The target is the acyl-coenzyme A thioesterase THEM4 from Omnitrophica bacterium.

Target sequence: MKKLELKDDGFCFVCGKKNRFGLKIDFTLEKPDKISCEFTPQKQHQGYANIVHGGIIGLILDEAMVQLLWKQGKLAVTADFQMRLREAAYTGEKLNFCARITKRKKRLIHTEATCCNMRGGIIAHAQAKCVLV

Starting binder: GDEEELERDDRVQAEISDAFADGNDTDAVQERARSFFSSVILDDDEPEYAFLAAFLRLAVRQPVDVLFRLAPYFPPEFQRRARSLAAALARQ

Modelled complex:
């Protein structure tokens, strides 16, 4: 019987380069505890016509928080994720995402992430509890 | 600091789980396992997440049969979850 293997095989929906249906987002480590990316959703990412599906935004927010830990050499699993959508995001508009670590105690790391449009509007906020393996 | 404490916990947990995997789970090792998992999980401010951290560290190191053998040594309130998670891993 094999052990649990938490491995990046290139098929992550958000950042995986081998996933032809994925978003293929590159994340940039801005500071040891802060990461960012940008993404311009297209028609295939919509919910209602021309409106970005909130789940797509949530996927990117969650991945940003995990990627932040990954780029520090830490393997983590998201155990709790909460998001609040504040404004609609529209397909064709560039969105900016950032995430940071807010607290760490032992193997529990608290993170937060925000999605903004180019006009300074806050599209969404998220918070997560990540467990280090 | 916290890093040194985590390193000690990782070492103790690895020693315990390796002993179970190698068939060297003596009465002393069993007592150590029960004490260790109670300490790292129940003394934490967030026992649910401490449990998950301990379980995942076992799961990445040991095969599923060892996870089942260690489940009774988690605090009682987490033993069913440990067995359920191990069963889910076994089905993959």
């Amino acid at each position: 019987m094999k052990k649990l293997e938490l491995k990046d095989d290139g098929f992550c929906f958000v950042c995986g380069k081998k996933n032809r249906f994925g978003l293929k987002i590159d994340f940039t480590l801005e500071k040891p505890d802060k990461i960012s990316c940008e993404f311009t959703p297209q028609k295939q990412h919509q919910g209602y016509a021309n409106i970005v599906h909130g789940g797509i935004i949530g996927l990117i927010l969650d991945e940003a928080m995990v990627q932040l830990l990954w780029k520090q050499g830490k393997l983590a699993v998201t155990a709790d994720f909460q998001m609040r959508l504040r404004e609609a995001a529209y397909t064709g508009e560039k969105l900016n995402f950032c995430a940071r670590i807010t607290k760490r105690k032992k193997r529990l790391i608290h993170t937060e992430a925000t999605c903004c449009n180019m006009r300074g509007g806050i599209i969404a906020h998220a918070q997560a509890k990540c467990v280090l393996v | 600091g916290d890093e040194e404490e985590l390193e000690r916990d990782d070492r103790v947990q690895a020693e315990i789980s390796d002993a179970f995997a190698d068939g060297n789970d003596t009465d002393a090792v069993q007592e150590r396992a029960r004490s260790f998992f109670s300490s790292v999980i129940l003394d934490d401010d967030e026992p649910e997440y401490a449990f998950l951290a301990a379980f995942l560290r076992l799961a990445v190191r040991q095969p599923v049969d060892v996870l089942f053998r260690l489940a009774p040594y988690f605090p009682p309130e987490f033993q069913r979850r440990a067995r359920s998670l191990a069963a889910a891993l076994a089905r993959q």

All structures here are computed, and the binding outcomes are judged from those models rather than measured.

## Mutant 1

Problem: The template, the best design so far, is initially the starting binder. Its Ala59 packs against target Leu4, with a hydrogen bond between their backbones, and its Gln62 grazes target Lys3. What follows from Ala59 to Gln and Gln62 to Asp?

Solution: Predicted binding is greatly reduced, and no reliable pose emerges. A longer side chain at 59 may crowd the backbone pairing.

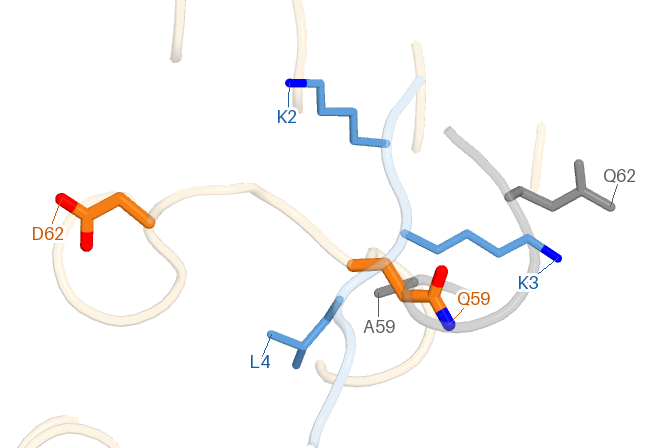
Ala59 to Gln and Gln62 to Asp near target Lys3 and Leu4, with old side chains gray, new ones orange and target residues blue. In every panel, a dashed line is a polar contact in that particular model; the discussion ignores those that don't recur across predictions.

## Mutant 2

Problem: In binder helix 3, Ala50 has no steady contact, while Val60 rests on target Leu4 and Val133. How do Ala50 to Leu and Val60 to Met fare?

Solution: This mutant is a better predicted binder and becomes the template. Leu50 packs against target Lys106, and Met60 adds target Leu6 to its partners. Both plausibly bury more nonpolar surface. Binder Glu46 also gains a salt bridge to target Lys129, while binder Asp45 loses one to Lys105.

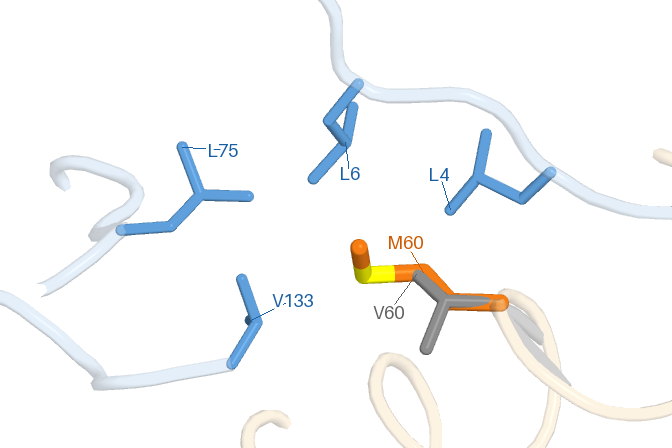
Val60 to Met beside target Leu4, Leu6 and Val133.

## Mutant 3

Problem: Binder Leu52 touches target Val131, Arg57 lies against Arg107 and Val133, and Pro63 brushes Lys2 and Lys3. What do Leu52 to Trp, Arg57 to Trp and Pro63 to Gln do?

Solution: Together they are predicted to be very harmful, leaving the pose uncertain. Two bulky indoles may keep helix 3 from seating.

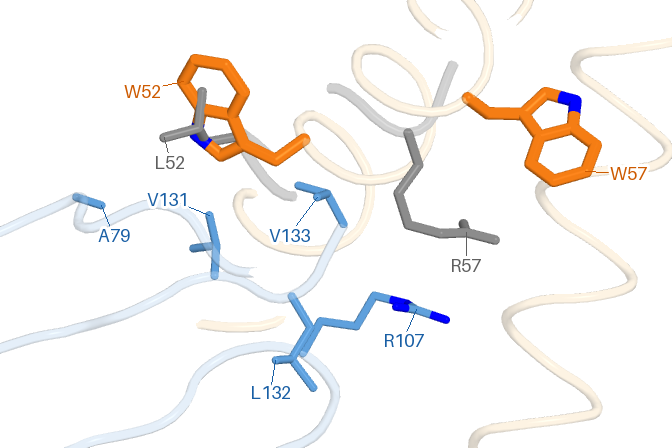
Arg57 to Trp and Leu52 to Trp near target Arg107, Val131 and Val133.

## Mutant 4

Problem: Binder Glu46 pairs with target Lys129, Leu52 meets Val131, and Leu89 skims Leu4. What about Glu46 to Asp, Leu52 to Ile and Leu89 to Ala?

Solution: The result is a much poorer predicted binder. Asp46 keeps the salt bridge, but Ile52 and Ala89 make no steady contact, so lost packing is the likelier cause.

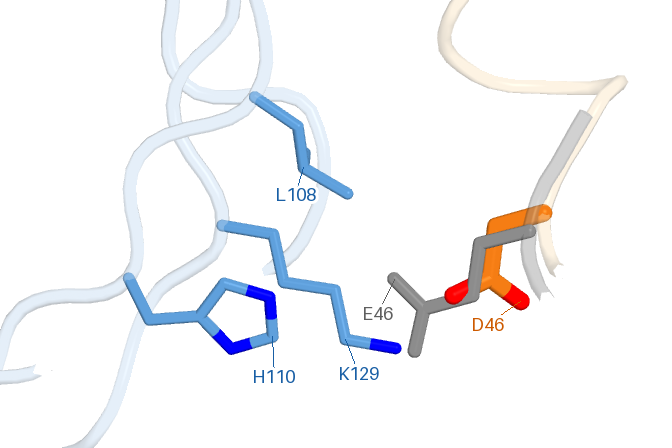
Glu46 to Asp near target Leu108 and Lys129.

## Mutant 5

Problem: Binder Ala59 sits against target Leu4, and Arg61 has a backbone hydrogen bond with Lys3. How does the template take Ala59 to Ile and Arg61 to Asn?

Solution: The pair is predicted to be strongly deleterious, with no dependable pose. Branched isoleucine may be too large where the backbones meet.

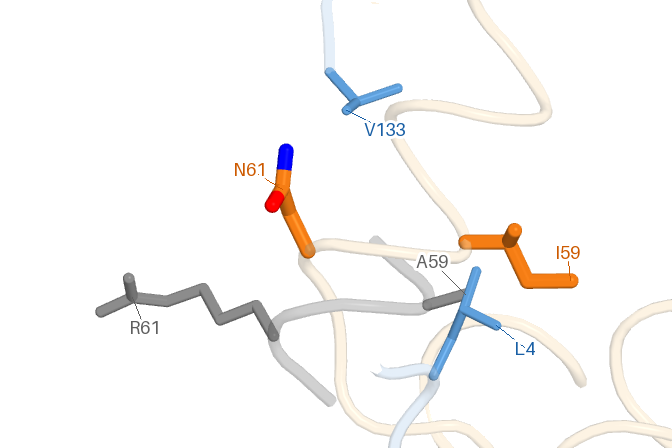
Ala59 to Ile and Arg61 to Asn near target Leu4 and Val133.

## Mutant 6

Problem: In binder helix 1, Glu3 forms salt bridges with target Lys74 and Arg104, and Asp10 with Arg107. What comes of Glu3 to Phe and Asp10 to Glu?

Solution: Predicted binding is sharply reduced, and the placement is unreliable. Phenylalanine cannot form salt bridges, and the longer acid may be misaligned.

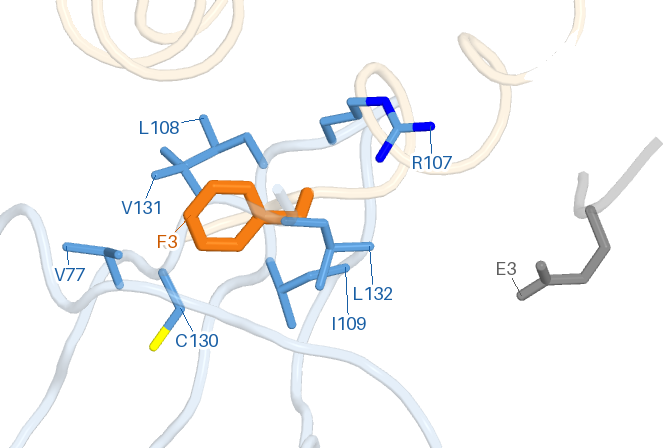
Glu3 to Phe, with target Val77, Arg107 and Val131.

## Mutant 7

Problem: Binder Glu46 pairs with target Lys129, Leu50 leans on Lys106, and Arg61 has its backbone bond with Lys3. What is the effect of Glu46 to Arg, Leu50 to Gln and Arg61 to Gly?

Solution: This is a far poorer predicted binder, without a settled pose. Arginine would repel the lysine, glutamine is polar, and glycine loosens helices; any could contribute.

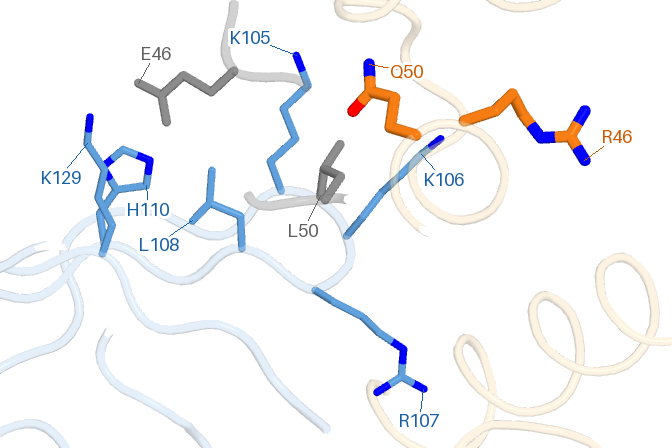
Leu50 to Gln and Glu46 to Arg near target Lys106 and Lys129.

## Mutant 8

Problem: Binder Ala59 and Arg61 hold target Leu4 and Lys3 through backbone bonds. How do Ala59 to Val and Arg61 to Leu compare?

Solution: They are predicted to be very harmful, giving no trustworthy pose. Gln, Ile and Val at 59 all suggest limited room, though each comes with another mutation.

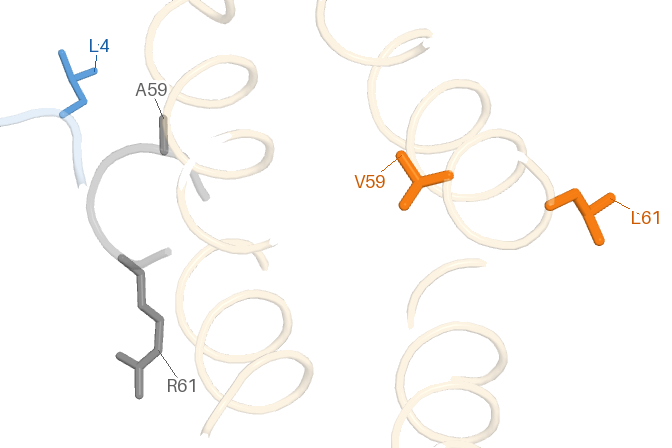
Ala59 to Val and Arg61 to Leu beside target Leu4.

## Mutant 9

Problem: Binder Asp10 pairs with target Arg107, Arg57 touches that like-charged residue and Val133, and Ala90 has no steady partner. What happens with Asp10 to Glu, Arg57 to Leu and Ala90 to Gly?

Solution: Predicted binding is greatly reduced, and the pose is unresolved. Removing the like charge does not offset whatever is lost, perhaps arginine's long reach or Asp10's geometry.

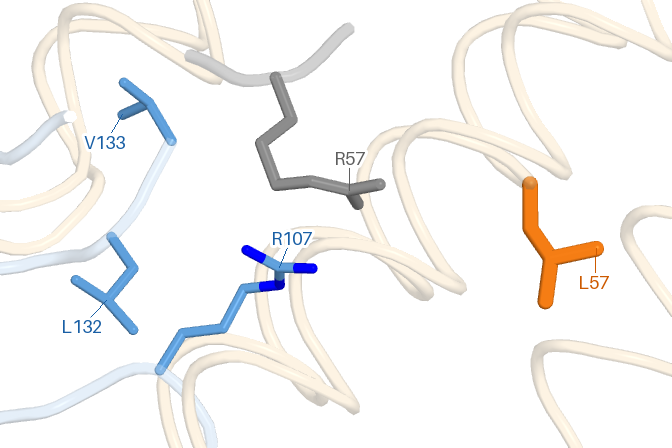
Arg57 to Leu near target Arg107 and Val133.

## Mutant 10

Problem: Binder Leu52 covers target Val131, Leu56 covers Val77 and Val133, and Pro63 grazes Lys2 and Lys3. What do Leu52 to Ile, Leu56 to Ile and Pro63 to Met bring?

Solution: The set is predicted to be strongly deleterious, with no reliable placement. Isoleucine branches nearer the backbone than leucine and may fit these valines poorly.

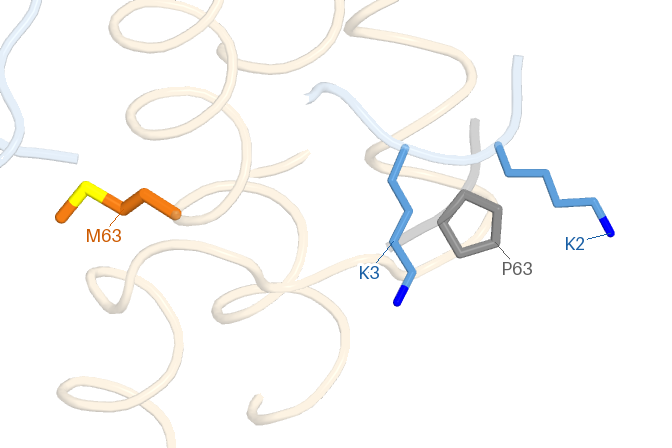
Pro63 to Met beside target Lys2 and Lys3.

## Mutant 11

Problem: Binder Glu46 pairs with target Lys129, Tyr49 lies across Ala79, Asp80, Leu108 and Lys129, and Val64 brushes Met1 and Lys2. How do Glu46 to Met, Tyr49 to Ile and Val64 to Glu fare?

Solution: The mutant is a much poorer predicted binder of uncertain pose. Losing both the acid and the broad ring probably undermines the patch around target Lys129.

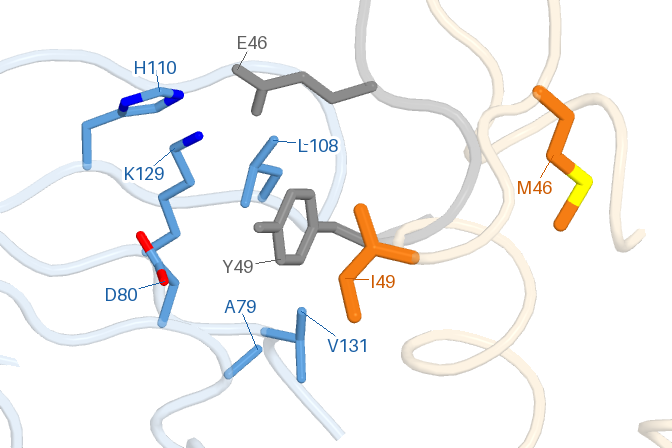
Tyr49 to Ile and Glu46 to Met near target Ala79, Leu108 and Lys129.

## Mutant 12

Problem: Binder Glu3 bridges target Lys74 and Arg104, while Arg61 and Gln62 adjoin Lys3. What results from Glu3 to Phe, Arg61 to Ile and Gln62 to Ser?

Solution: Predicted binding is heavily reduced, with no convincing pose. Losing the acid or altering the helix end could each explain it.

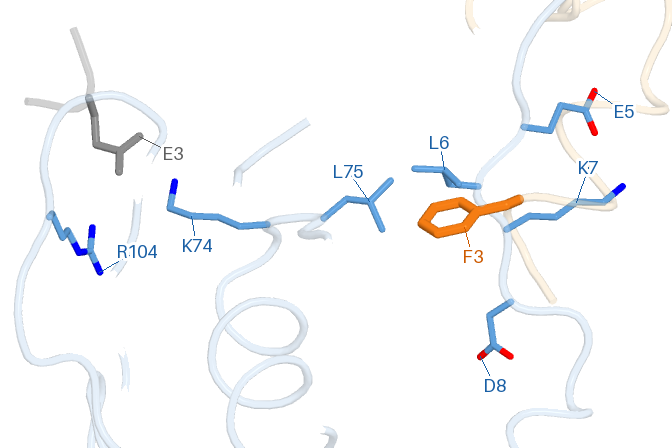
Glu3 to Phe near target Lys74 and Arg104.

## Mutant 13

Problem: In binder helix 1, Leu6 packs against target Lys106 and Arg107, and Gln13 has no steady contact. What about Leu6 to Asp and Gln13 to Leu?

Solution: Predicted binding is improved, making this the template. Asp6 forms a salt bridge with target Arg104 and a backbone hydrogen bond with Arg107, which also gains a salt bridge from binder Asp9. Leu13 stays uninvolved, so an acid suiting this basic patch is the likelier explanation.

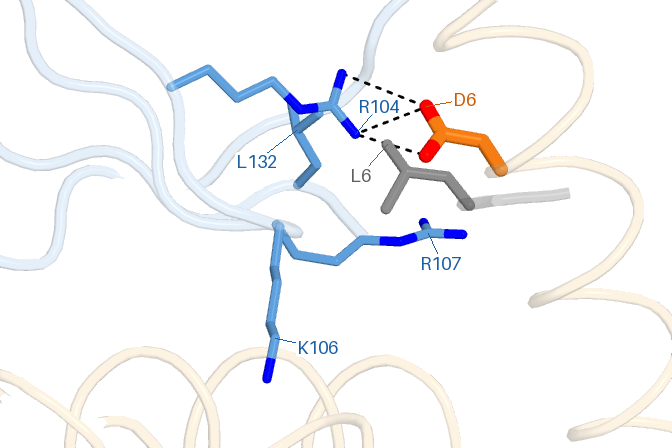
Leu6 to Asp among target Arg104, Lys106 and Arg107.

## Mutant 14

Problem: Binder Glu3 now lacks a steady contact, as does Ile16, and Leu42 has a backbone hydrogen bond with target Lys106. What follows from Glu3 to Asp, Ile16 to Val and Leu42 to Phe?

Solution: They are predicted to be beneficial and enter the template. Asp3 pairs with target Lys74, Phe42 keeps the backbone bond, and Val16 has no steady partner. The regained salt bridge may account for the gain.

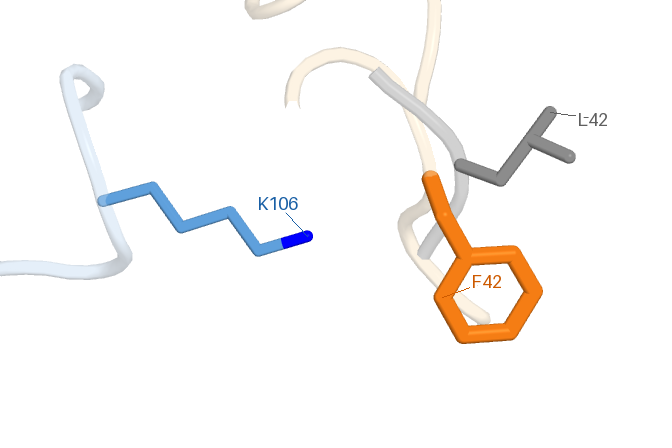
Leu42 to Phe beside target Lys106.

## Mutant 15

Problem: Binder Asp6 engages target Arg104 and Arg107, and Met60 packs against Leu4, Leu6 and Val133. What do Asp6 to Gly and Met60 to Phe do?

Solution: The pair is predicted to be very harmful. Phe60 keeps those partners and adds target Glu5, but Gly6 only skims Arg107, and binder Asp3 and Asp9 lose their salt bridges too. The weakened charge network is the likelier cause.

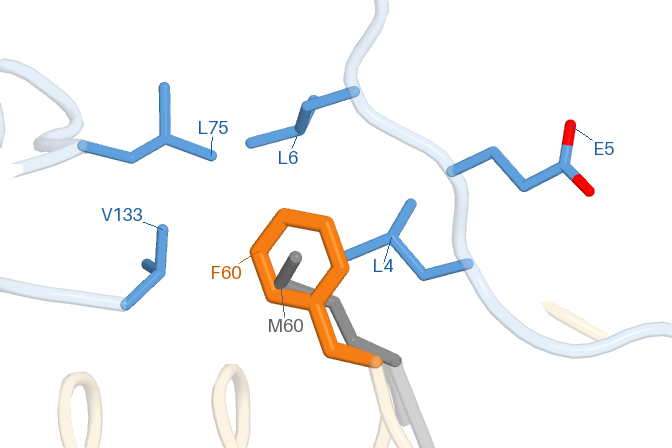
Met60 to Phe among target Leu4, Glu5, Leu6 and Val133.

## Mutant 16

Problem: Binder Ser39 has a backbone hydrogen bond with target Lys106, and Arg57 lies on Arg107 and Val133. How do Ser39 to Glu and Arg57 to His compare?

Solution: This is a far poorer predicted binder. Glu39 keeps its bond and His57 hydrogen-bonds to target Val133's backbone. However, target Arg107 loses its packing with binder residues 6 and 57 and its salt bridge with Asp9, which may outweigh new contacts elsewhere.

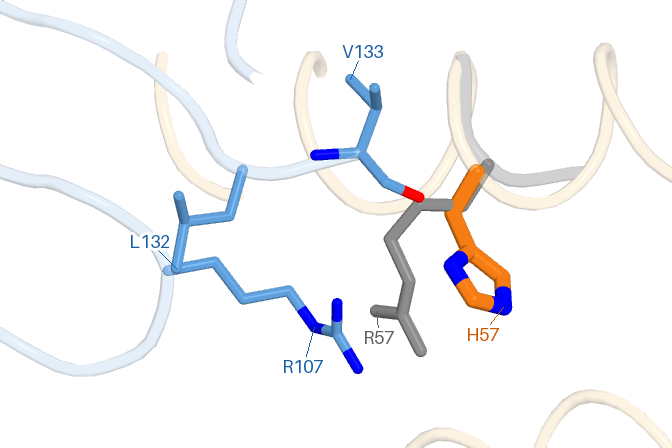
Arg57 to His near target Arg107 and Val133.

## Mutant 17

Problem: Binder Asp45 has no steady contact, and Leu52 rests on target Val131. What comes of Asp45 to Glu and Leu52 to Tyr?

Solution: Predicted binding is essentially unchanged, and the template stays. Glu45 remains unengaged, while Tyr52 packs on target Ala79 instead, apparently an even trade.

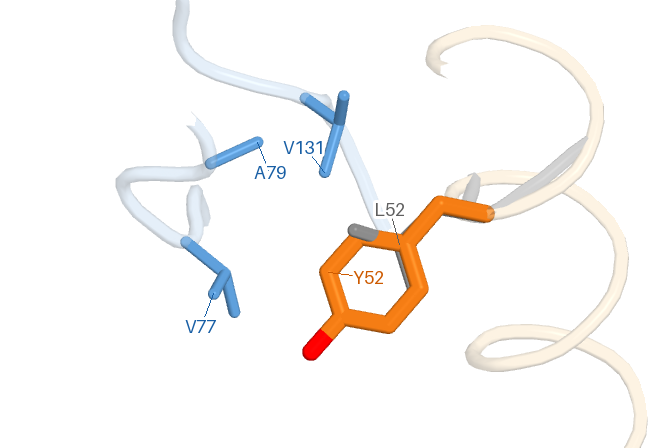
Leu52 to Tyr near target Ala79 and Val131.

## What the target wants

The best design is mutant 14, which also carries the mutations of mutants 2 and 13. It is a far better predicted binder than the start, with a confidently modelled interface.

Final binder: GDDEEDERDDRVLAEVSDAFADGNDTDAVQERARSFFSSVIFDDDEPEYLFLAAFLRLAMRQPVDVLFRLAPYFPPEFQRRARSLAAALARQ

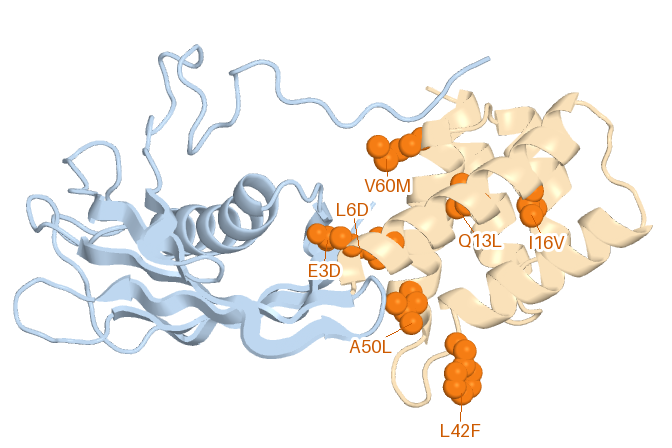
The final complex, with the target pale blue, the binder pale orange and the changed side chains as orange spheres.

The predictions favor a nonpolar helix 3 face: binder Tyr49 across target Ala79 and Leu108, Leu50 against Lys106 to Leu108, Leu52 and Ala53 on Val131, Leu56 on Val77 and Val133, and Met60 on Leu4, Leu6 and Val133. Tyrosine is tolerated at 52. Small Ala59 and Arg61 make backbone bonds with the target's N-terminal segment.

Around this face, they favor acids facing the target's basic residues: binder Asp3 with Lys74, Asp6 with Arg104, Asp9 and Asp10 with Arg107, Asp43 with Lys105, and Glu46 with Lys129.

They disfavor removing the acids at binder positions 3, 6 and 46, enlarging Ala59, placing isoleucine at 49, 52 or 56, and replacing Arg61 or Arg57, despite the latter's like-charged neighbor. Because every mutant combines mutations, these preferences remain inferences.